# Fitting a nanobody to an acidic helical surface

How can a binder grip a helical surface where acidic and polar side chains lie among small alanines and valines? Covering the nonpolar patches is favorable, but nearby polar groups need partners to replace the water they lose. The site here belongs to a Variovorax protein annotated as Mediator of RNA polymerase II transcription subunit 21.

Target sequence, possibly a single domain: MAGQTSTPPRDKTSLDRTLQKSEEVAADVQRASDNLAVVSTVLEQELPDEIQVGEVAQAIEHTNQLEEKLAKSAEKLAEVNAALSEEIEKRLEATAERDASHALAEKLKAKIRTNDSD

Starting nanobody: EVQLVESGGGLVQAGGSLRLSCAASGFLGSVDFMDWYRQAPGKQRVVVARVWYTGKTRFSNSVKGRFTISRDNAKNTVYLQMNSLKPEDTAVYYCAAKEVPIDFTFLAYWGQGTQVTVSS

Modelled complex:
């Protein structure tokens, strides 16, 4: 784009890049939660019941609580990302509407000047 | 080679119900849990339901009370019953199977997805 001088508007590109990184983080948090879920599930099923007492039982329960907290965090981050995506679309629509109105206004101004000369 | 095949998607009116199925083939070995994810247009894929091989279940807050999930371990098949459907449930629904093999490499197997569309 020769006339761009010509880089895209910094804010728009920056917002898209930021949203993509936030989506990557949400996916990473969900993956960490999934890994903890697998670990705790394996421990609960493979360890003998007589070993799952005291500090061992407490460690397994703590792992389950961390897994759930991470899953909830990933869900909240996905909600934030959805809201950001919606706001970016609204901004693009508003910019397009403003540009169209400006172009029409310039066209009408030019027509008025021509008619006044007559 | 593990393959997951979703079925049961379609178009339904708000307030209606659908039942999704996910059949796994190729023997998953020790699959620790199976999930349903969904992805609305332009949004990231998120988990909505999980069932452990023990029968334990968990749901996202957005579907809790409306969806139920079950698993037939002998057939490696997972079912998602979706009731009281809303337009915001419109998405492609994916089945996933997840495990950690002995070498601790996280493995996730995904189906190709089934479209669910809920109209007002």
């Amino acid at each position: 784009m020769a006339g761009q001088t010509s880089t895209p508007p910094r804010d728009k590109t920056s917002l898209d890049r930021t949203l993509q990184k936030s989506e990557e983080v949400a996916a990473d948090v969900q993956r960490a939660s999934d890994n903890l879920a697998v670990v705790s599930t394996v421990l609960e099923q493979e360890l003998p019941d007589e070993i799952q007492v005291g500090e061992v039982a407490q460690a397994i329960e703590h792992t389950n609580q961390l897994e759930e907290k991470l899953a909830k965090s990933a869900e909240k981050l996905a909600e934030v990302n959805a809201a950001l995506s919606e706001e970016i679309e609204k901004r693009l629509e508003a910019t397009a509407e403003r540009d169209a109105s400006h172009a029409l206004a310039e066209k009408l101004k030019a027509k008025i000047r021509t008619n006044d000369s007559d | 080679e593990v393959q997951l095949v979703e079925s049961g998607g379609g178009l339904v009116q708000a307030g209606g119900s659908l039942r999704l199925s996910c059949a796994a083939s190729g023997f998953l070995g020790s699959v620790d849990f199976m999930d349903w994810y969904r992805q609305a247009p332009g949004k990231q894929r998120v988990v909505v339901a999980r069932v452990w091989y023990t029968g334990k279940t968990r749901f996202s807050n957005s579907v809790k009370g409306r969806f139920t999930i079950s698993r037939d371990n002998a057939k490696n098949t997972v079912y998602l019953q979706m009731n009281s459907l809303k337009p915001e449930d419109t998405a492609v629904y994916y089945c996933a199977a997840k495990e950690v093999p002995i070498d601790f490499t996280f493995l996730a197997y995904w189906g190709q997805g089934t479209q669910v569309t809920v109209s007002s």

Every gain, loss and unchanged result below is a computational estimate, as is every structure. Each design edits the current lead, initially the starting nanobody, and is compared with it. Numbering runs sequentially along each chain, with no antibody scheme, and the CDRs are the nanobody's variable loops.

## 1. What does R50→Y do in CDR2?

The design comes out behind in the prediction. In the current lead, binder R50 forms salt bridges with target D34 and E67, whereas the variant has no reliable placement. Tyrosine can donate a hydrogen bond, but it lacks the positive charge that probably suits these acids.

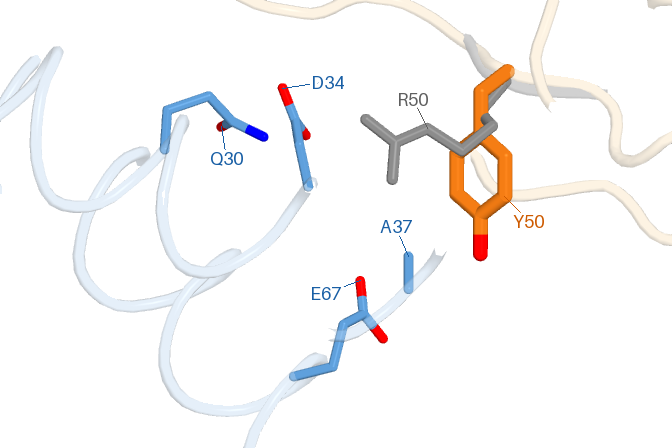
R50→Y is overlaid on the earlier pose, with the old side chain gray, the new one orange, and target Q30, D34, A37 and E67 blue. Each close-up shows one of several predicted models, with close polar atoms joined by dashes; only those that persist from model to model count as bonds in the text.

## 2. How does R50→L compare?

It is inferior by the score. Leucine offers neither charge nor side-chain hydrogen bonds to target D34 and E67, and the modelled binding position becomes uncertain. A hydrocarbon here could screen those carboxylates from water without compensating them.

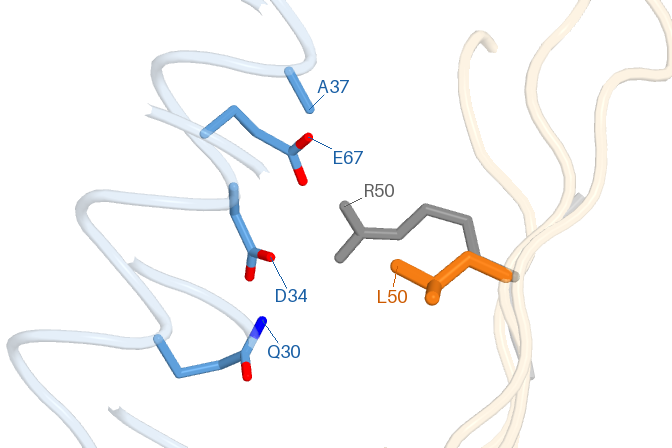
R50→L is laid onto the earlier pose beside target Q30, D34, A37 and E67.

## 3. What follows from W52→M in CDR2?

This edit is expected to reduce affinity. Binder W52 hydrogen-bonds to target T41, while the methionine variant cannot be placed with confidence. Methionine keeps some hydrophobic bulk but gives up both the rigid indole ring and its NH donor, either of which may matter.

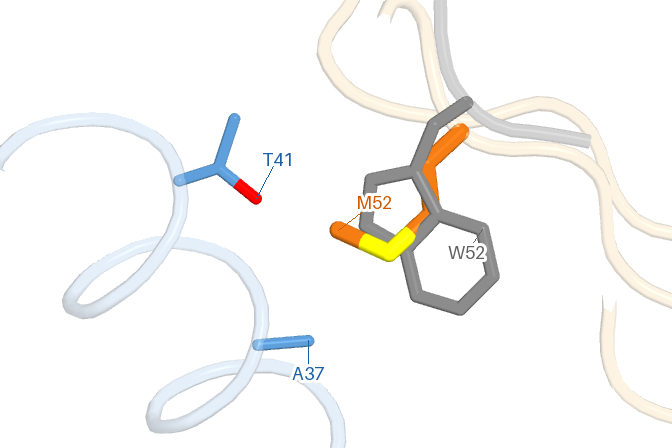
W52→M appears with target A37 and T41.

## 4. What happens when W52→Y joins R58→K?

Together, these CDR2 edits come out behind in the prediction. The original binder residues supply a hydrogen bond from W52 to target T41 and a salt bridge from R58 to target E67. Although the replacements preserve aromatic character and charge, no dependable pose emerges. This design cannot separate their effects.

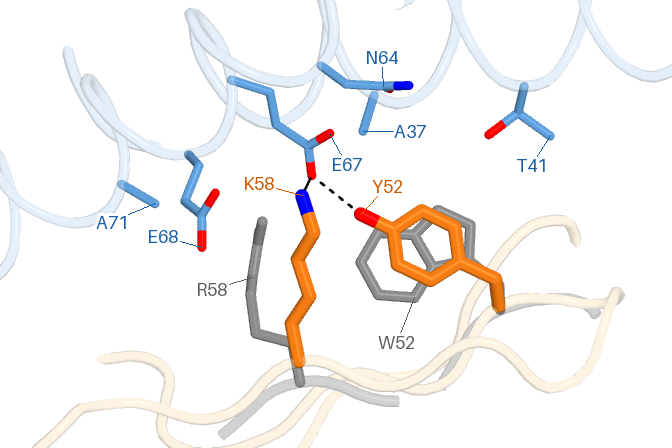
W52→Y and R58→K are shown with target A37, T41, N64, E67, E68 and A71.

## 5. How do T54→A and F106→L fare together?

The prediction is essentially unchanged, so the current lead stays. Binder position 54, in CDR2, has no persistent target contact with either side chain. In CDR3, F106 rests against target D34 and N35, while the smaller leucine reaches only D34. Binder Y53 also stops packing against target T41 and Q45, suggesting that some of this packing is dispensable.

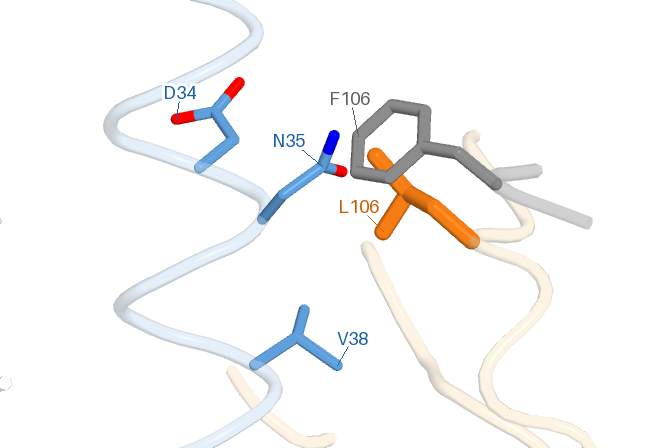
F106→L is drawn beside target D34, N35 and V38.

## 6. What does R58→K do alone?

Lysine is inferior by the score. Binder R58 pairs with target E67, but the variant's placement is unresolved despite its matching charge. Arginine's longer reach and flat guanidinium group may meet the carboxylate in a way that lysine cannot.

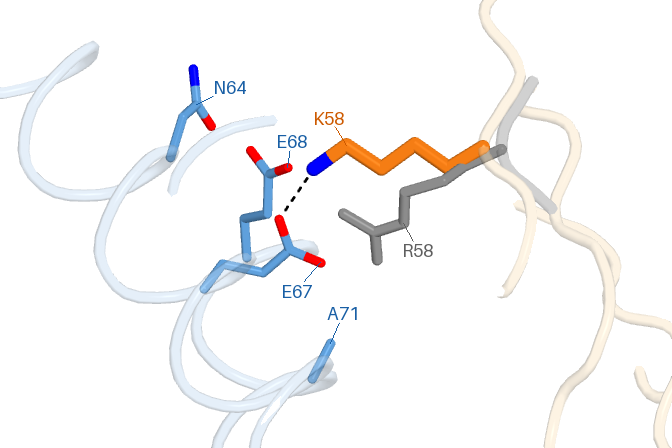
R58→K appears with target N64, E67, E68 and A71.

## 7. Where does W52→Q rank?

It falls behind the current lead in the prediction. Glutamine could in principle replace the hydrogen bond from binder W52 to target T41, yet the model finds no convincing arrangement. A donor on a flexible chain appears to be a poor substitute for one held in a broad ring.

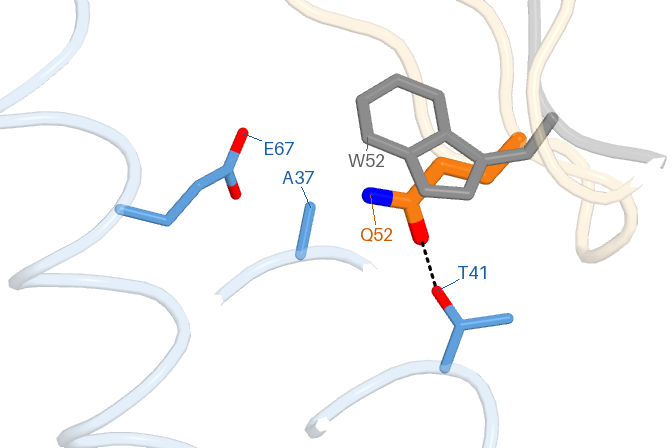
W52→Q is shown near target A37, T41 and E67.

## 8. What comes of pairing W52→T with K98→L?

The pair is expected to reduce affinity. In the current lead, W52 bonds to target T41, and CDR3 residue K98 lies against target D34 and forms a salt bridge with it. Threonine is much shorter than tryptophan, and leucine is uncharged. With an uncertain pose and simultaneous edits, the loss cannot be assigned to either.

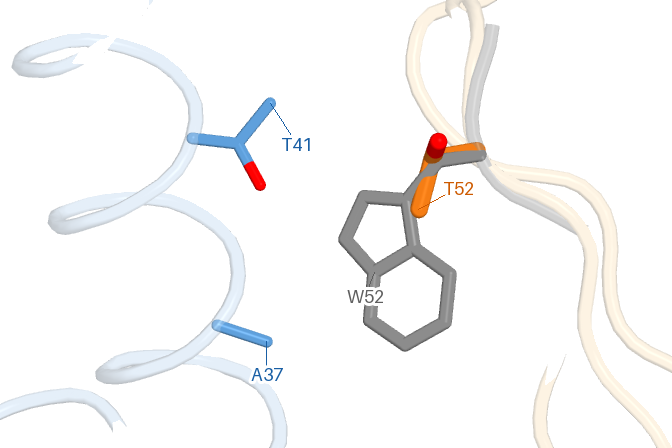
W52→T is superimposed on the earlier pose beside target A37 and T41.

## 9. What does Y53→S do in CDR2?

Serine comes out ahead in the prediction, and this design becomes the current lead. Binder Y53 lies against target T41 and Q45 and hydrogen-bonds to Q45. Serine gives up that packing but still bonds to Q45. A small hydroxyl side chain may supply the useful polar contact while leaving its neighbors more room.

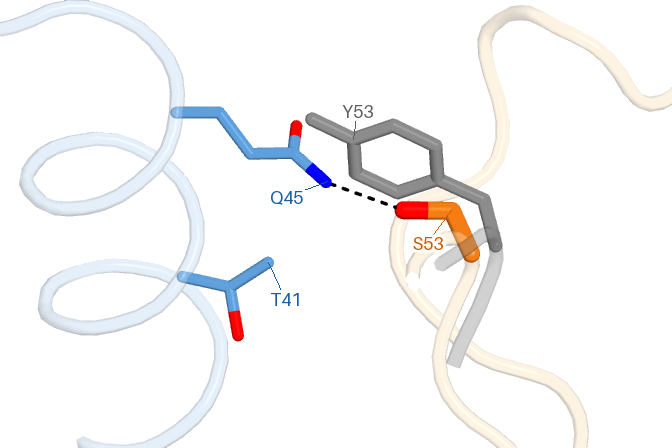
Y53→S appears with target T41 and Q45.

## 10. How do F33→G and R50→S fare together?

The design is far inferior by the score. In the current lead, CDR1 residue F33 covers target D34, A37 and V38, while binder R50 pairs with target D34 and E67. The edits remove an aromatic surface and a positive charge at once, leaving no trustworthy pose. Either loss could contribute.

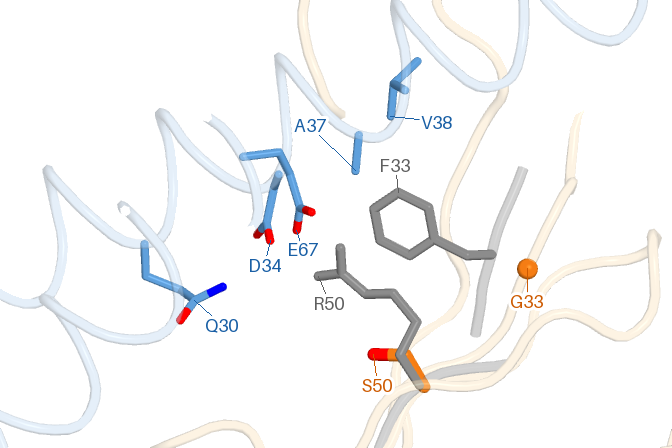
F33→G and R50→S are laid onto the earlier pose with target Q30, D34, A37, V38 and E67.

## 11. What does R50→Y do with binder S53 in place?

Here the edit is expected to reduce affinity sharply. Binder R50 still bridges target D34 and E67 in the current lead, and tyrosine again leaves the placement in doubt. A loss in both backgrounds supports the inference that these acids favor a positive partner.

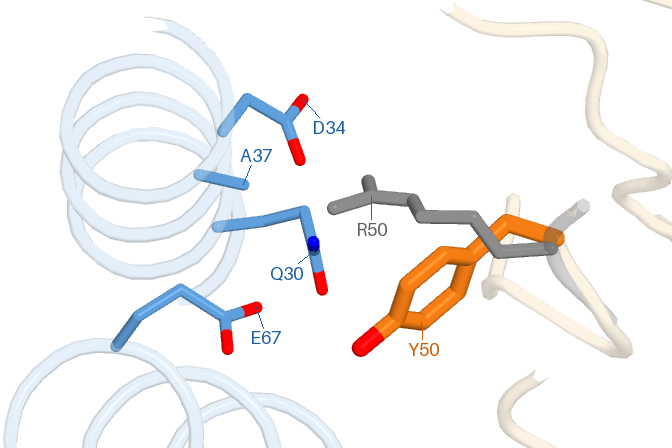
R50→Y is overlaid on the earlier pose near target Q30, D34, A37 and E67.

## 12. What follows from F33→R in CDR1?

The design is about level by the score and is not carried forward. Binder F33 contacts target D34, A37 and V38, whereas arginine forms salt bridges with target E61 and E68 and leans against E68. The nanobody adopts a different pose, so the tie does not show that arginine can do phenylalanine's job on the original patch.

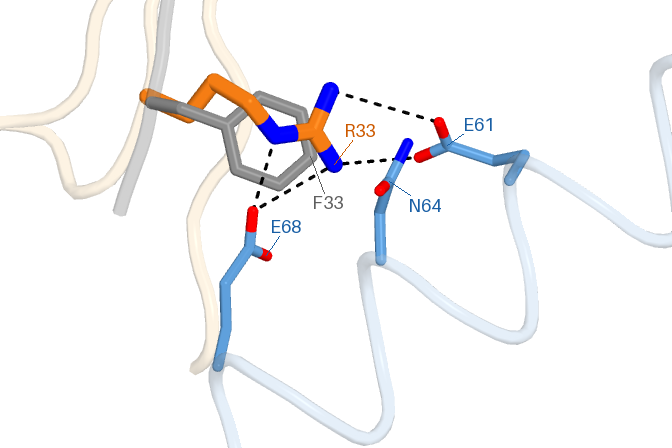
F33→R is shown with target E61, N64 and E68, with the old binder laid onto the new pose.

## 13. How does W52→H compare?

Histidine comes out far behind in the prediction. Binder W52 both touches and hydrogen-bonds to target T41 in the current lead, while the variant has no well-defined placement. Histidine also offers a ring NH, but its smaller, more polar ring probably cannot match the indole's reach and surface.

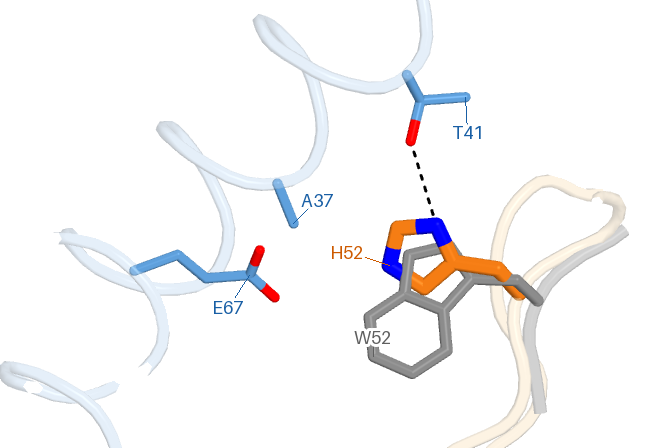
W52→H is drawn with target A37, T41 and E67.

## 14. What does D32→Y do in CDR1?

This edit is expected to enhance affinity greatly, and it joins S53 in the current lead. Binder D32 touches only target V38. Tyrosine instead lies along target T41, V42 and Q45 and hydrogen-bonds to E46. The gain plausibly reflects broader coverage of the helix, a partner for the hydroxyl, and less negative charge facing an acidic target.

Elsewhere, binder framework residue Y37 gains a hydrogen bond to target D34, while binder F33 and F106 lose their packing against that acid.

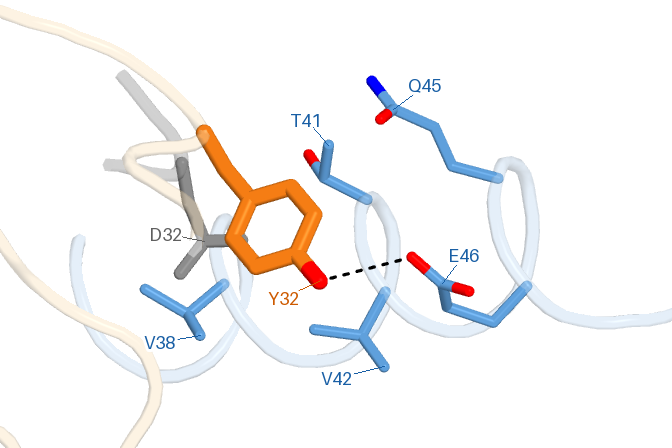
D32→Y appears beside target V38, T41, V42, Q45 and E46.

## 15. What happens when Y32→L joins F33→G?

The combination is far inferior by the score. Leucine lacks the ring that binder Y32 lays along target T41, V42 and Q45, as well as the hydroxyl for target E46. Glycine removes the side chain with which binder F33 covers target A37 and V38. The resulting pose is unreliable, suggesting that this aromatic pair matters without revealing each residue's share.

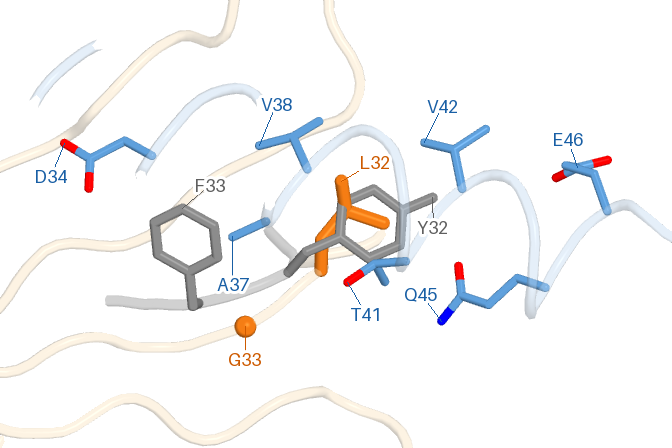
Y32→L and F33→G are shown with target D34, A37, V38, T41, V42, Q45 and E46.

## 16. How do K98→I and I102→A fare in CDR3?

The design is superior by the score, and both edits enter the current lead. Binder I98 keeps lysine's packing against target D34 and V38 but gives up the salt bridge to D34. Binder position 102 makes no lasting target contact before or after. New packing appears between binder Y37 and target Q30, and between binder F106 and target V39.

A better nonpolar fit may outweigh the lost charge pair, although neither edit can be credited alone.

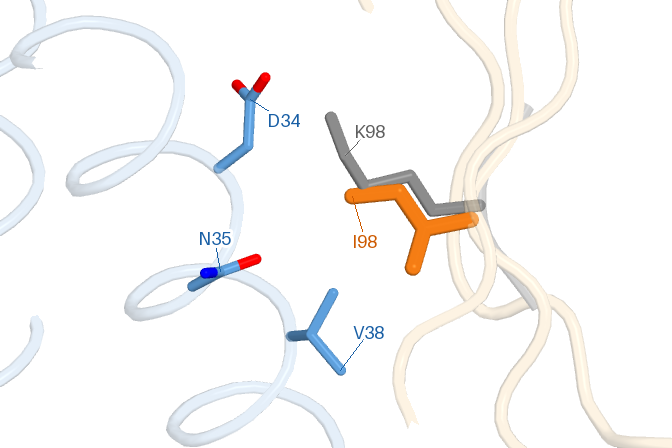
K98→I is drawn beside target D34, N35 and V38.

## 17. Where does W52→S rank?

It comes out far behind in the prediction. Serine only grazes target T41, where tryptophan provides packing and a hydrogen bond. Binder Y37, Q44 and F106 also lose their packing against target Q30, A78 and V39, respectively. A new salt bridge from binder K56 to target E44 and contact between binder V100 and target V38 do not compensate. The indole may help seat the wider interface.

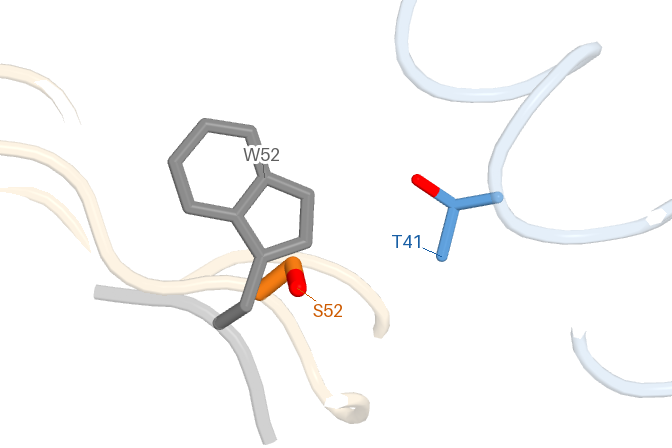
W52→S is shown with target T41.

## The resulting nanobody

Design 16 is the best overall and is far superior to the start by the score. It carries D32→Y, Y53→S, K98→I and I102→A, and its interface is predicted with confidence.

Final sequence: EVQLVESGGGLVQAGGSLRLSCAASGFLGSVYFMDWYRQAPGKQRVVVARVWSTGKTRFSNSVKGRFTISRDNAKNTVYLQMNSLKPEDTAVYYCAAIEVPADFTFLAYWGQGTQVTVSS

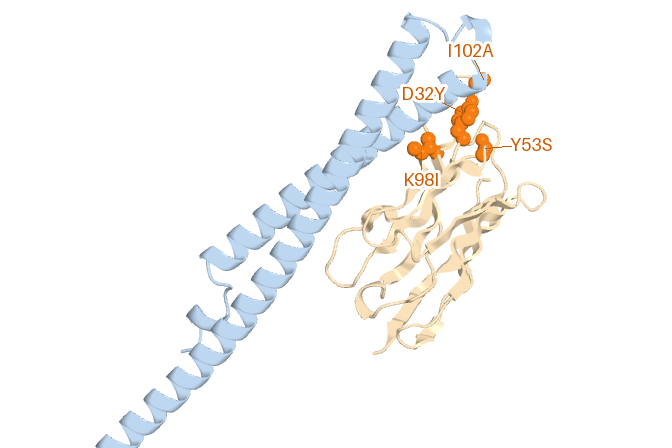
The whole final complex shows the target in pale blue and the binder in pale orange, with side chains that differ from the start as orange spheres.

## What this target wants from a binder

The predictions favor arginine at binder positions 50 and 58, with R50 pairing with target D34 and E67, and R58 with E67. Along the target helix from A37 to E46, they favor aromatic binder residues: Y32 and W52 combine broad surfaces with hydrogen bonds, while F33 covers a nonpolar patch.

At binder position 53, a small serine that bonds to target Q45 is preferred to tyrosine. In CDR3, nonpolar I98 is favored in combination with A102, while F104 meets target V42 and F106 covers target N35, V38 and V39. Binder framework residues Y37, K43, Q44, V47 and N61 extend the modelled interface, though no edit tests them.

The predictions argue against replacing binder W52, removing the charge at 50, substituting lysine at 58, keeping aspartate at 32, or stripping the rings from 32 and 33 together. On this surface, they favor side chains that match in shape and reach as well as in charge.